Our target was a DUF488 domain-containing protein from Candidatus Desantisbacteria: MNFISNFIKHILGKRGNGRHNGEFLYTIGYEGLQVEDFVNRLKENNVKVLADVREIPLSRKKGFSKSQIENAVNQQGIKYIHLKKLGSPSALRKEVKKNGDYEQFFDEYEGYLETQKEELRSLLNLVENTICCLMCFEKDVGVCHRKIIASEVKRIDRNGLQVVHL

We started from this 77-residue minibinder: NPEPNEFENPQEIAQYIIEFVRYVTEITDPELEAKIREFVQKGQYDKVREAIREFVEKNLGGEPLILDLLLDAVNVQ

Modelled complex:
Amino acid sequence: MNFISNFIKHILGKRGNGRHNGEFLYTIGYEGLQVEDFVNRLKENNVKVLADVREIPLSRKKGFSKSQIENAVNQQGIKYIHLKKLGSPSALRKEVKKNGDYEQFFDEYEGYLETQKEELRSLLNLVENTICCLMCFEKDVGVCHRKIIASEVKRIDRNGLQVVHL
Amino acid sequence: NPEPNEFENPQEIAQYIIEFVRYVTEITDPELEAKIREFVQKGQYDKVREAIREFVEKNLGGEPLILDLLLDAVNVQ
């Protein structure tokens, strides 16, 4: 049963737009995007699950609070999930806002992430079984915790997972 | 990078603050929410902050990280 189902998924993934389950992990930041543009980028990359990795999934930017963005992607056949425990803790965000020390921020976030094995396992399962995209605010992935999440998933996967920052 | 403030009216501001409180604290307090709607509508943000401070003291022992988060949510201007 599971072998045949997985084989069919593999075949269909290869015959699509060249994107396959378990071969790509996408990330996106909504800074500077309208909801329509954000959703179009997900559709263009055949994303099936949007994984929101904000600790607090509420936004002053129109359309990006949890219920709003969930409704928008669901209307396009994209499932939304909130992985709250993969969000960068508020205390770390306040510290880096004050001192600009992103090396310390990422070191501390990496340590925090090691304590979140269950939530990380949930993400790993999604990545292996569907085309998943991580979501947070920052346009520049270089200042966002999502790069650490993506690097850790790629490290554990060990099967040539490609990370694409949209 | 701070998120832009795209609220168009007091009702959107009040709703954001209310949802922020509910999400961060997992508490729904109709009296607090009514005060937030009233004071935001009147532009009385000092009273919003005072109501939130009293709420955090009463329900959460004045926990300073939570208080700071909620007060930051009030600073939508």
């Amino acid at each position: 049963m599971n072998f045949i189902s997985n084989f069919i998924k593999h075949i269909l993934g290869k015959r699509g737009n060249g994107r396959h389950n378990g071969e790509f992990l996408y990330t996106i930041g909504y800074e500077g995007l309208q909801v329509e543009d954000f959703v179009n980028r997900l559709k263009e990359n055949n994303v099936k699950v949007l994984a929101d990795v904000r600790e607090i999934p509420l936004s002053r930017k129109k359309g990006f609070s949890k219920s709003q963005i969930e409704n928008a992607v669901n209307q396009q056949g994209i499932k939304y999930i909130h992985l709250k425990k993969l969000g960068s803790p508020s205390a770390l965000r306040k510290e880096v806002k004050k001192n600009g020390d992103y090396e310390q921020f990422f070191d501390e976030y990496e340590g925090y992430l090691e304590t979140q094995k269950e939530e990380l396992r949930s993400l790993l399962n999604l990545v292996e079984n569907t085309i998943c995209c991580l979501m947070c605010f920052e346009k520049d992935v270089g200042v966002c915790h999502r790069k650490i999440i993506a690097s850790e998933v790629k490290r554990i996967d060990r099967n040539g997972l490609q990370v694409v920052h949209l | 990078n701070p998120e832009p403030n795209e609220f168009e009216n007091p009702q959107e501001i009040a709703q954001y603050i209310i949802e922020f409180v509910r999400y961060v604290t997992e508490i729904t307090d109709p009296e607090l929410e009514a005060k937030i709607r009233e004071f935001v509508q009147k532009g009385q943000y000092d009273k919003v902050r005072e109501a939130i401070r009293e709420f955090v003291e009463k329900n959460l022992g004045g926990e300073p990280l939570i208080l700071d988060l909620l007060l930051d949510a009030v600073n939508v201007q």

The site centred on a target loop, where hydrophobic I56, P57 and L58 led through S59 into basic R60, K61 and K62. Around it lay the target's Y30, F137, K84, S90 and K94. The binder met this surface with its N-terminal loop and helices 1 and 4. All structures and outcomes here were computed, and none was confirmed by experiment.

The first mutant combined D68E and V76I on helix 4, where the old residues grazed the target's K94 and R60, respectively. Predicted binding stayed level with the start, which remained the working design. E68 formed a salt bridge with K94, to no evident benefit, and I76 had no steady contact.

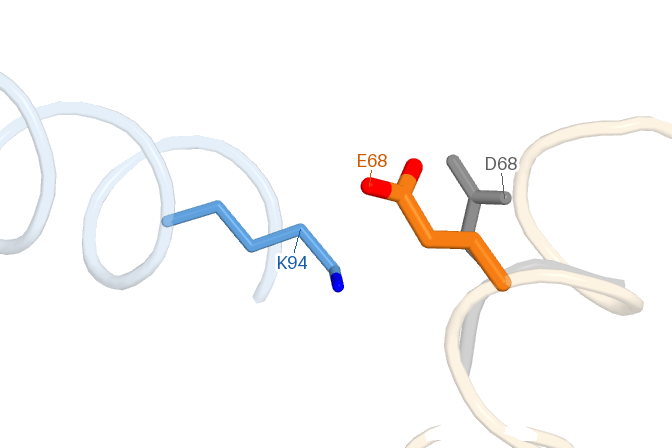
D68E beside the target's K94, with the old side chain gray, the new one orange and target residues blue. Throughout, dashed lines are the polar contacts of just the one model drawn; a bond that most other predictions lack is treated as absent in the text.

Next came N1M and P2Y, at the binder's tip. Both old residues brushed the target's F137, and N1 also brushed its E31. Binding-wise, the prediction was essentially unchanged, and we kept the working design. M1 skimmed the target's R60 and Y2 lay against its K97, suggesting a tolerant tip.

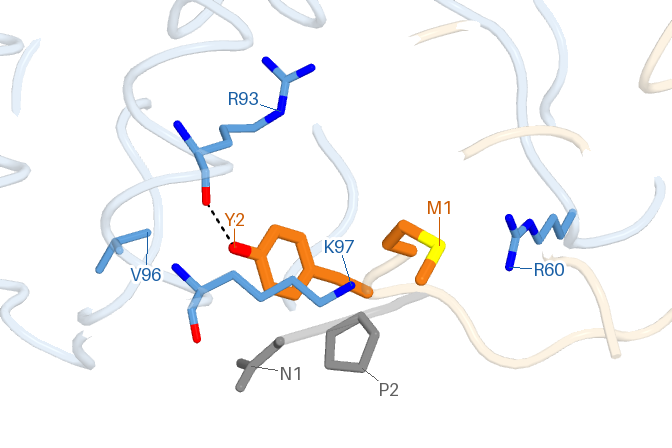
N1M and P2Y near the target's R60 and K97, with the old binder laid onto the new pose.

E3F came with F20M. E3 had hydrogen-bonded to the target's Y30, S59 and R60 backbone and touched F137, while F20, on helix 1, covered the target's I56 and L58. The modelled mutant seemed to bind less strongly than the working design, and was dropped. M20 preserved both contacts, but F3 kept only F137. A phenyl ring cannot replace a carboxylate's hydrogen bonds, making E3F the likelier cause.

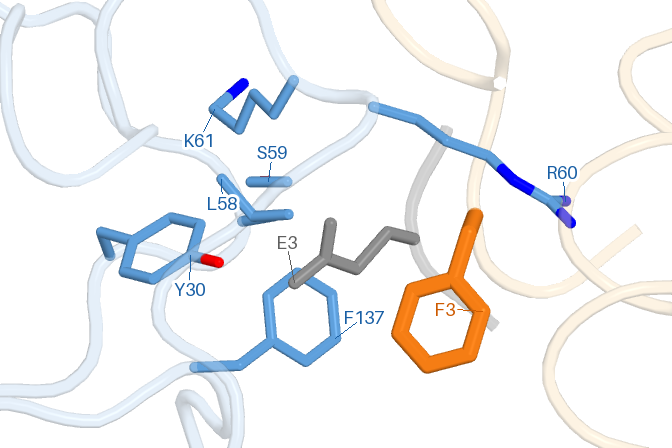
E3F among the target's Y30, S59, R60 and F137.

We then tried E8R and D72E. E8 had formed a salt bridge with the target's K62, and D72 a backbone hydrogen bond with its R60. Binding was expected to decrease, so neither was kept. E72 retained its bond, whereas R8 put a positive charge beside K62, probably turning attraction into repulsion.

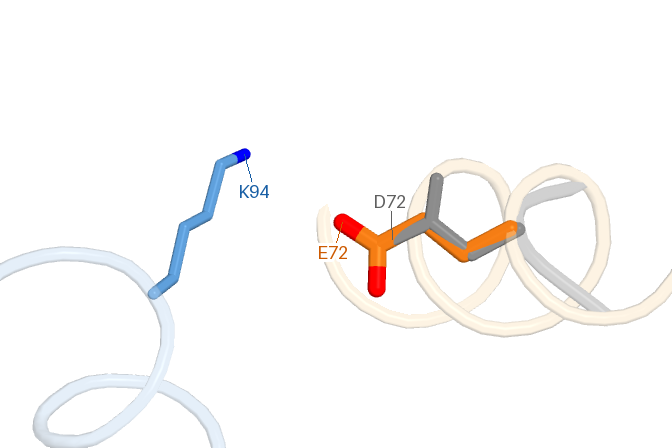
D72E and the target's K94.

P4W and E6D changed the N-terminal loop. P4 had rested on the target's K61 and F137. E6 had bonded backbone to backbone with the target's R60, salt-bridged K61 and hydrogen-bonded to the K62 backbone. Predicted binding was impaired, and we discarded the pair. W4 kept only F137, D6 kept only K62, and the binder's E3 lost its bonds to Y30 and S59. A bulkier ring and a shorter acid may together have displaced the loop.

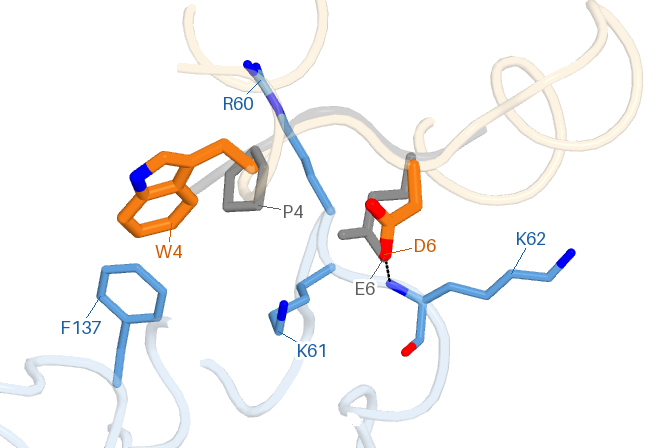
P4W and E6D beside the target's R60, K61, K62 and F137.

P4R and E6K replaced the same two residues, both neighbours of the target's K61. This mutant appeared in the model to bind less strongly, and the working design stood. R4 found no steady partner, K6 hardly reached the target's R60, and E3 again let go of Y30 and S59. Added positive charge likely suited this basic surface poorly.

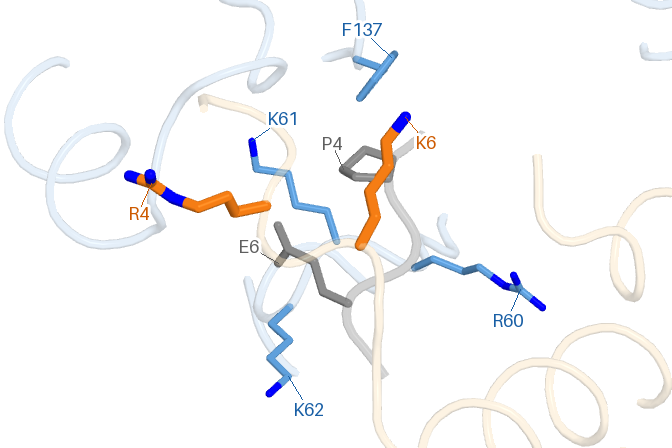
P4R and E6K near the target's R60, K61, K62 and F137.

E3M and F20S revisited the glutamate bonded to the target's Y30 and S59 and the ring covering its I56 and L58. Expected binding fell, and both were set aside. M3 lay against the target's R60, K61 and F137 without the hydrogen bonds, while little S20 scarcely touched L58. Either loss could have been responsible.

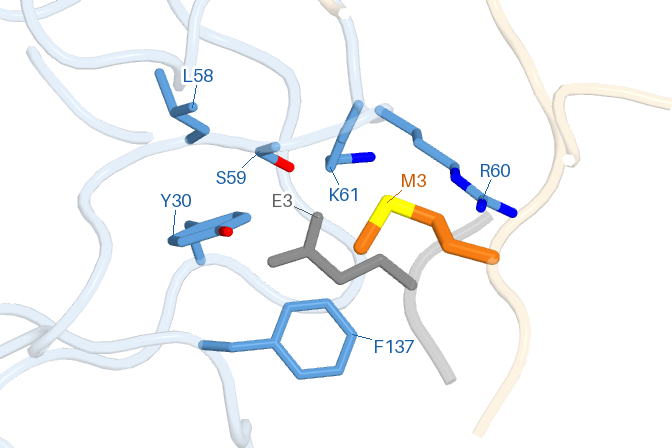
E3M among the target's Y30, S59, R60, K61 and F137.

Next were E6D and F20V, replacing the partner of the target's K61 and, again, the ring over I56 and L58. The predicted effect on binding was unfavorable, so we kept neither. This time D6 preserved the backbone bonds, yet still made no salt bridge with K61, and V20 reached only L58. Both side chains were plausibly too short.

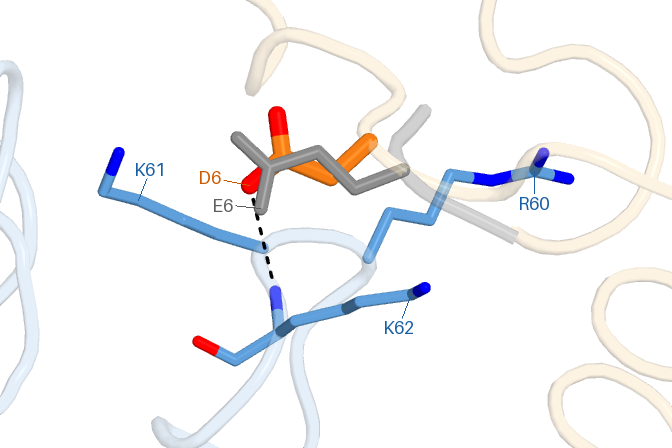
E6D beside the target's R60, K61 and K62.

F20S returned with L65M. F20 had spanned the target's I56 and L58, and L65, on helix 4, had grazed its K94. The mutant seemed a weaker binder by prediction, and was dropped. M65 settled against the target's A91, but S20 again left the hydrophobic pair nearly untouched, probably the larger effect.

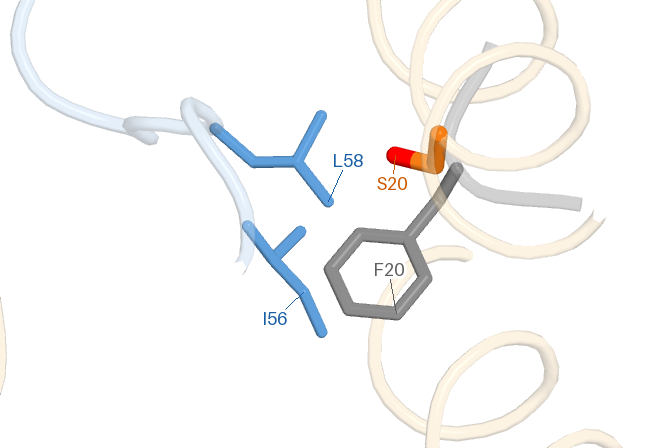
F20S opposite the target's I56 and L58.

Then came Y23E and V76E. Y23, on helix 1, had rested against the target's I56, P57 and K84, while V76 made only glancing contact with its R60. Binding was expected to increase, and this mutant became the working design. E23 retained I56 and P57 and added a salt bridge to K84. E76 lay against R60 and made a backbone hydrogen bond with it, as the binder's D72 lost its own. Both acids plausibly complemented basic neighbours, though we could not divide the credit.

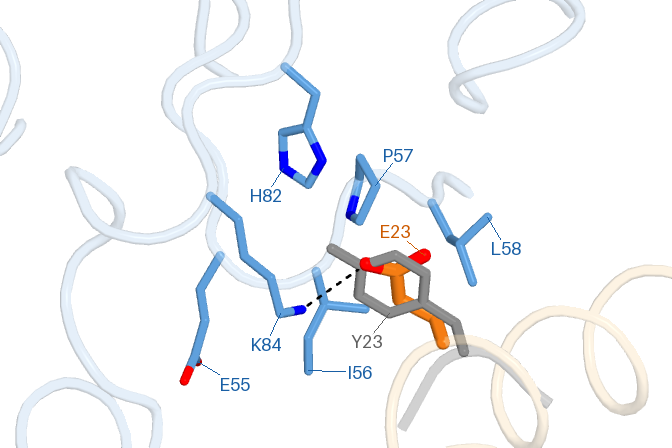
Y23E beside the target's I56, P57 and K84.

On that background we made E23M and D68Q, removing the acid paired with the target's K84 and the one grazing its K94. Predicted binding was badly impaired, and both edits were rejected. No reliable pose emerged, so there were no new contacts to read. Losing negative charge opposite these lysines was a possible reason.

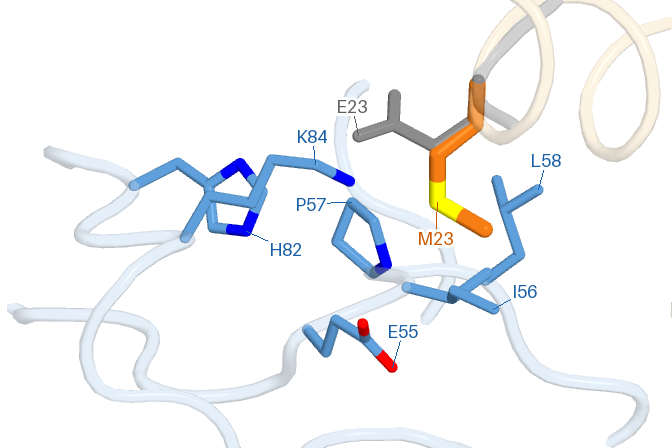
E23M near the target's I56, P57 and K84, with the mutant laid onto the earlier design's pose.

F20N and E76F altered the cover over the target's I56 and L58 and the acid against its R60. In the model, this mutant seemed to bind less strongly than the working design, which stayed. N20 touched only L58, and the binder's E23 also slipped off I56. F76 still leaned on R60, without the hydrogen bond. Uncovering I56 and removing an acid could each have contributed.

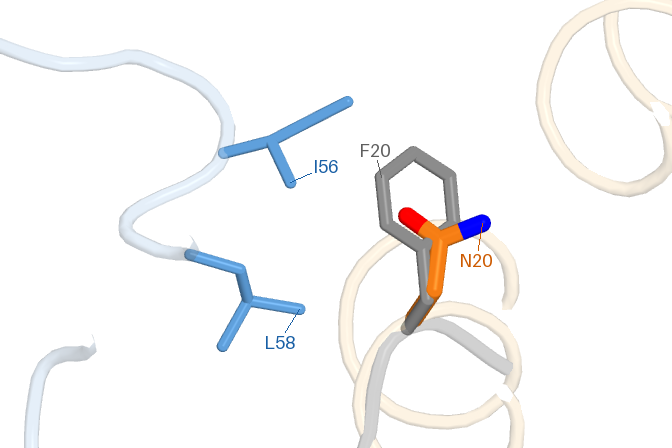
F20N opposite the target's I56 and L58.

We next paired F20M with L60V. F20 had contacted the target's I56 and L58, while the binder's L60, on helix 3, had no steady target contact. Expected binding rose, and both edits entered the working design. M20 held the same hydrophobic pair, and V60 stayed off the interface, so the contacts did not explain the gain. Flexible methionine may have fitted better, or valine may have acted through the fold. The result also supported suspecting E3F in the earlier F20M mutant.

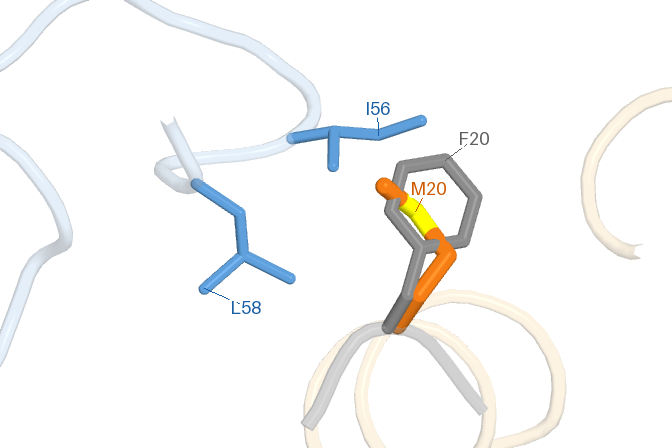
F20M against the target's I56 and L58.

E6A and E23V followed, replacing the glutamates that salt-bridged the target's K61 and K84. Binding-wise, the prediction was far poorer, and we kept neither. A6 only brushed the target's R60 and K62, and V23 touched L58 instead of I56, P57 and K84. The binder's E3 gained a salt bridge to K61 but lost Y30 and S59. The edits likely loosened separate anchors at once.

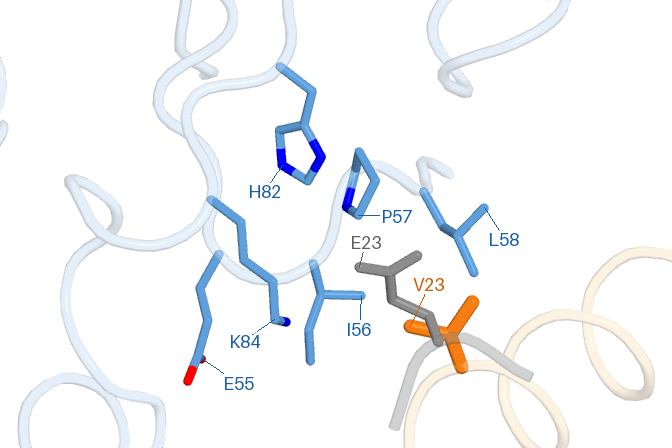
E23V near the target's I56, P57, L58 and K84.

E3N came with F7M. E3 had hydrogen-bonded to the target's Y30 and S59 and by now salt-bridged its R60, on which F7 also rested. The modelled mutant appeared to bind much less strongly, and was discarded. M7 still lay on R60, but N3 had no steady contact, and the binder's P4 left K61 and F137. Polarity alone seemed insufficient at position 3, without glutamate's reach and charge.

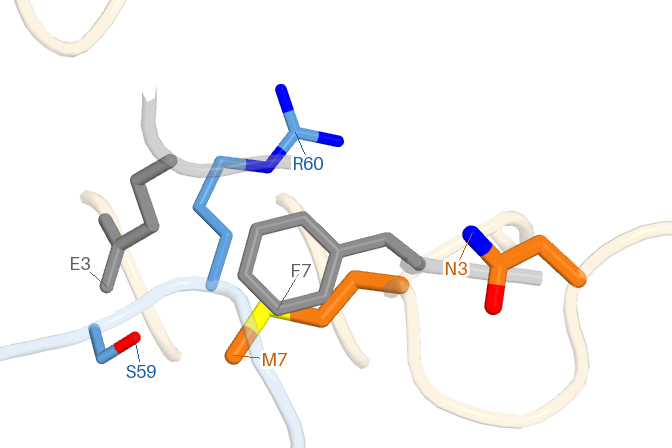
E3N and F7M near the target's S59 and R60, with the old binder laid onto the new pose.

We also tried P2E and E6Y. P2 had grazed the target's F137, and E6 had gripped its R60 to K62 stretch. Binding was expected to drop sharply, so the working design stood. E2 made no steady contact, Y6 merely leaned on R60, and E3 again lost Y30 and S59. Since position 2 had tolerated a change before, losing E6 was the likelier cause.

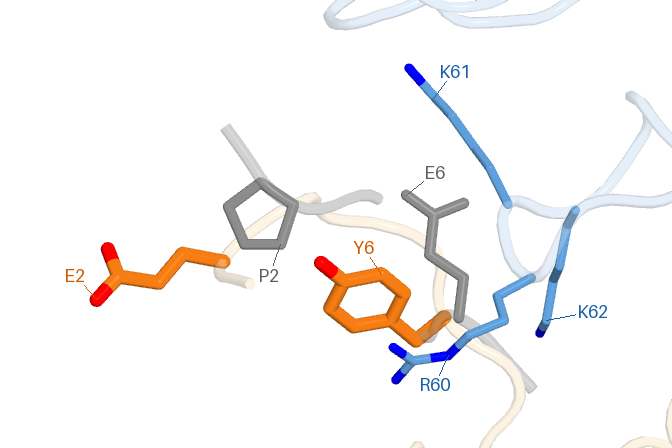
P2E and E6Y near the target's R60, K61 and K62.

The best design overall carried Y23E, V76E, F20M and L60V. It had a confidently modelled interface and was predicted to bind far better than the start: NPEPNEFENPQEIAQYIIEMVREVTEITDPELEAKIREFVQKGQYDKVREAIREFVEKNVGGEPLILDLLLDAVNEQ

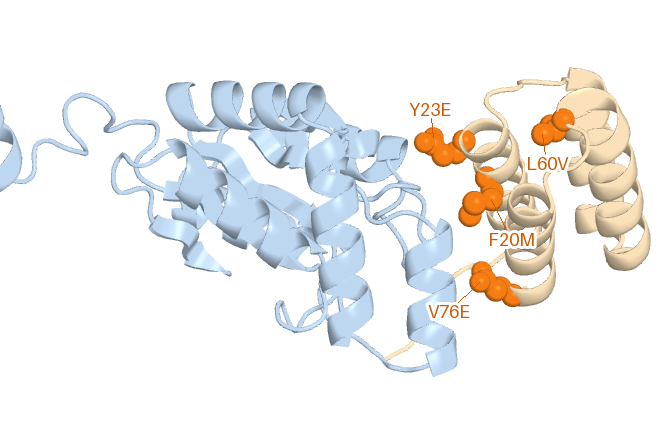
The final complex, with the target pale blue, the binder pale orange and side chains that differ from the start as orange spheres.

So what did this target want? Although every edit came paired, the predictions favored acids with enough reach, arranged around a hydrophobic contact. In the binder's loop, that meant E3 for the target's Y30, S59 and R60, E6 for K61 and the nearby backbone, and E8 for K62, with P4 against F137. On the helices, it meant E23 facing the target's K84 and E76 facing R60. Position 20 appeared to need a hydrophobic side chain spanning both I56 and L58, such as methionine or phenylalanine. The binder's Y16 also lay along L58 to R60, but was never varied.

The predictions disfavored positive charges facing the target's basic loop, shortening or neutralizing the anchoring glutamates, and small or polar residues at position 20.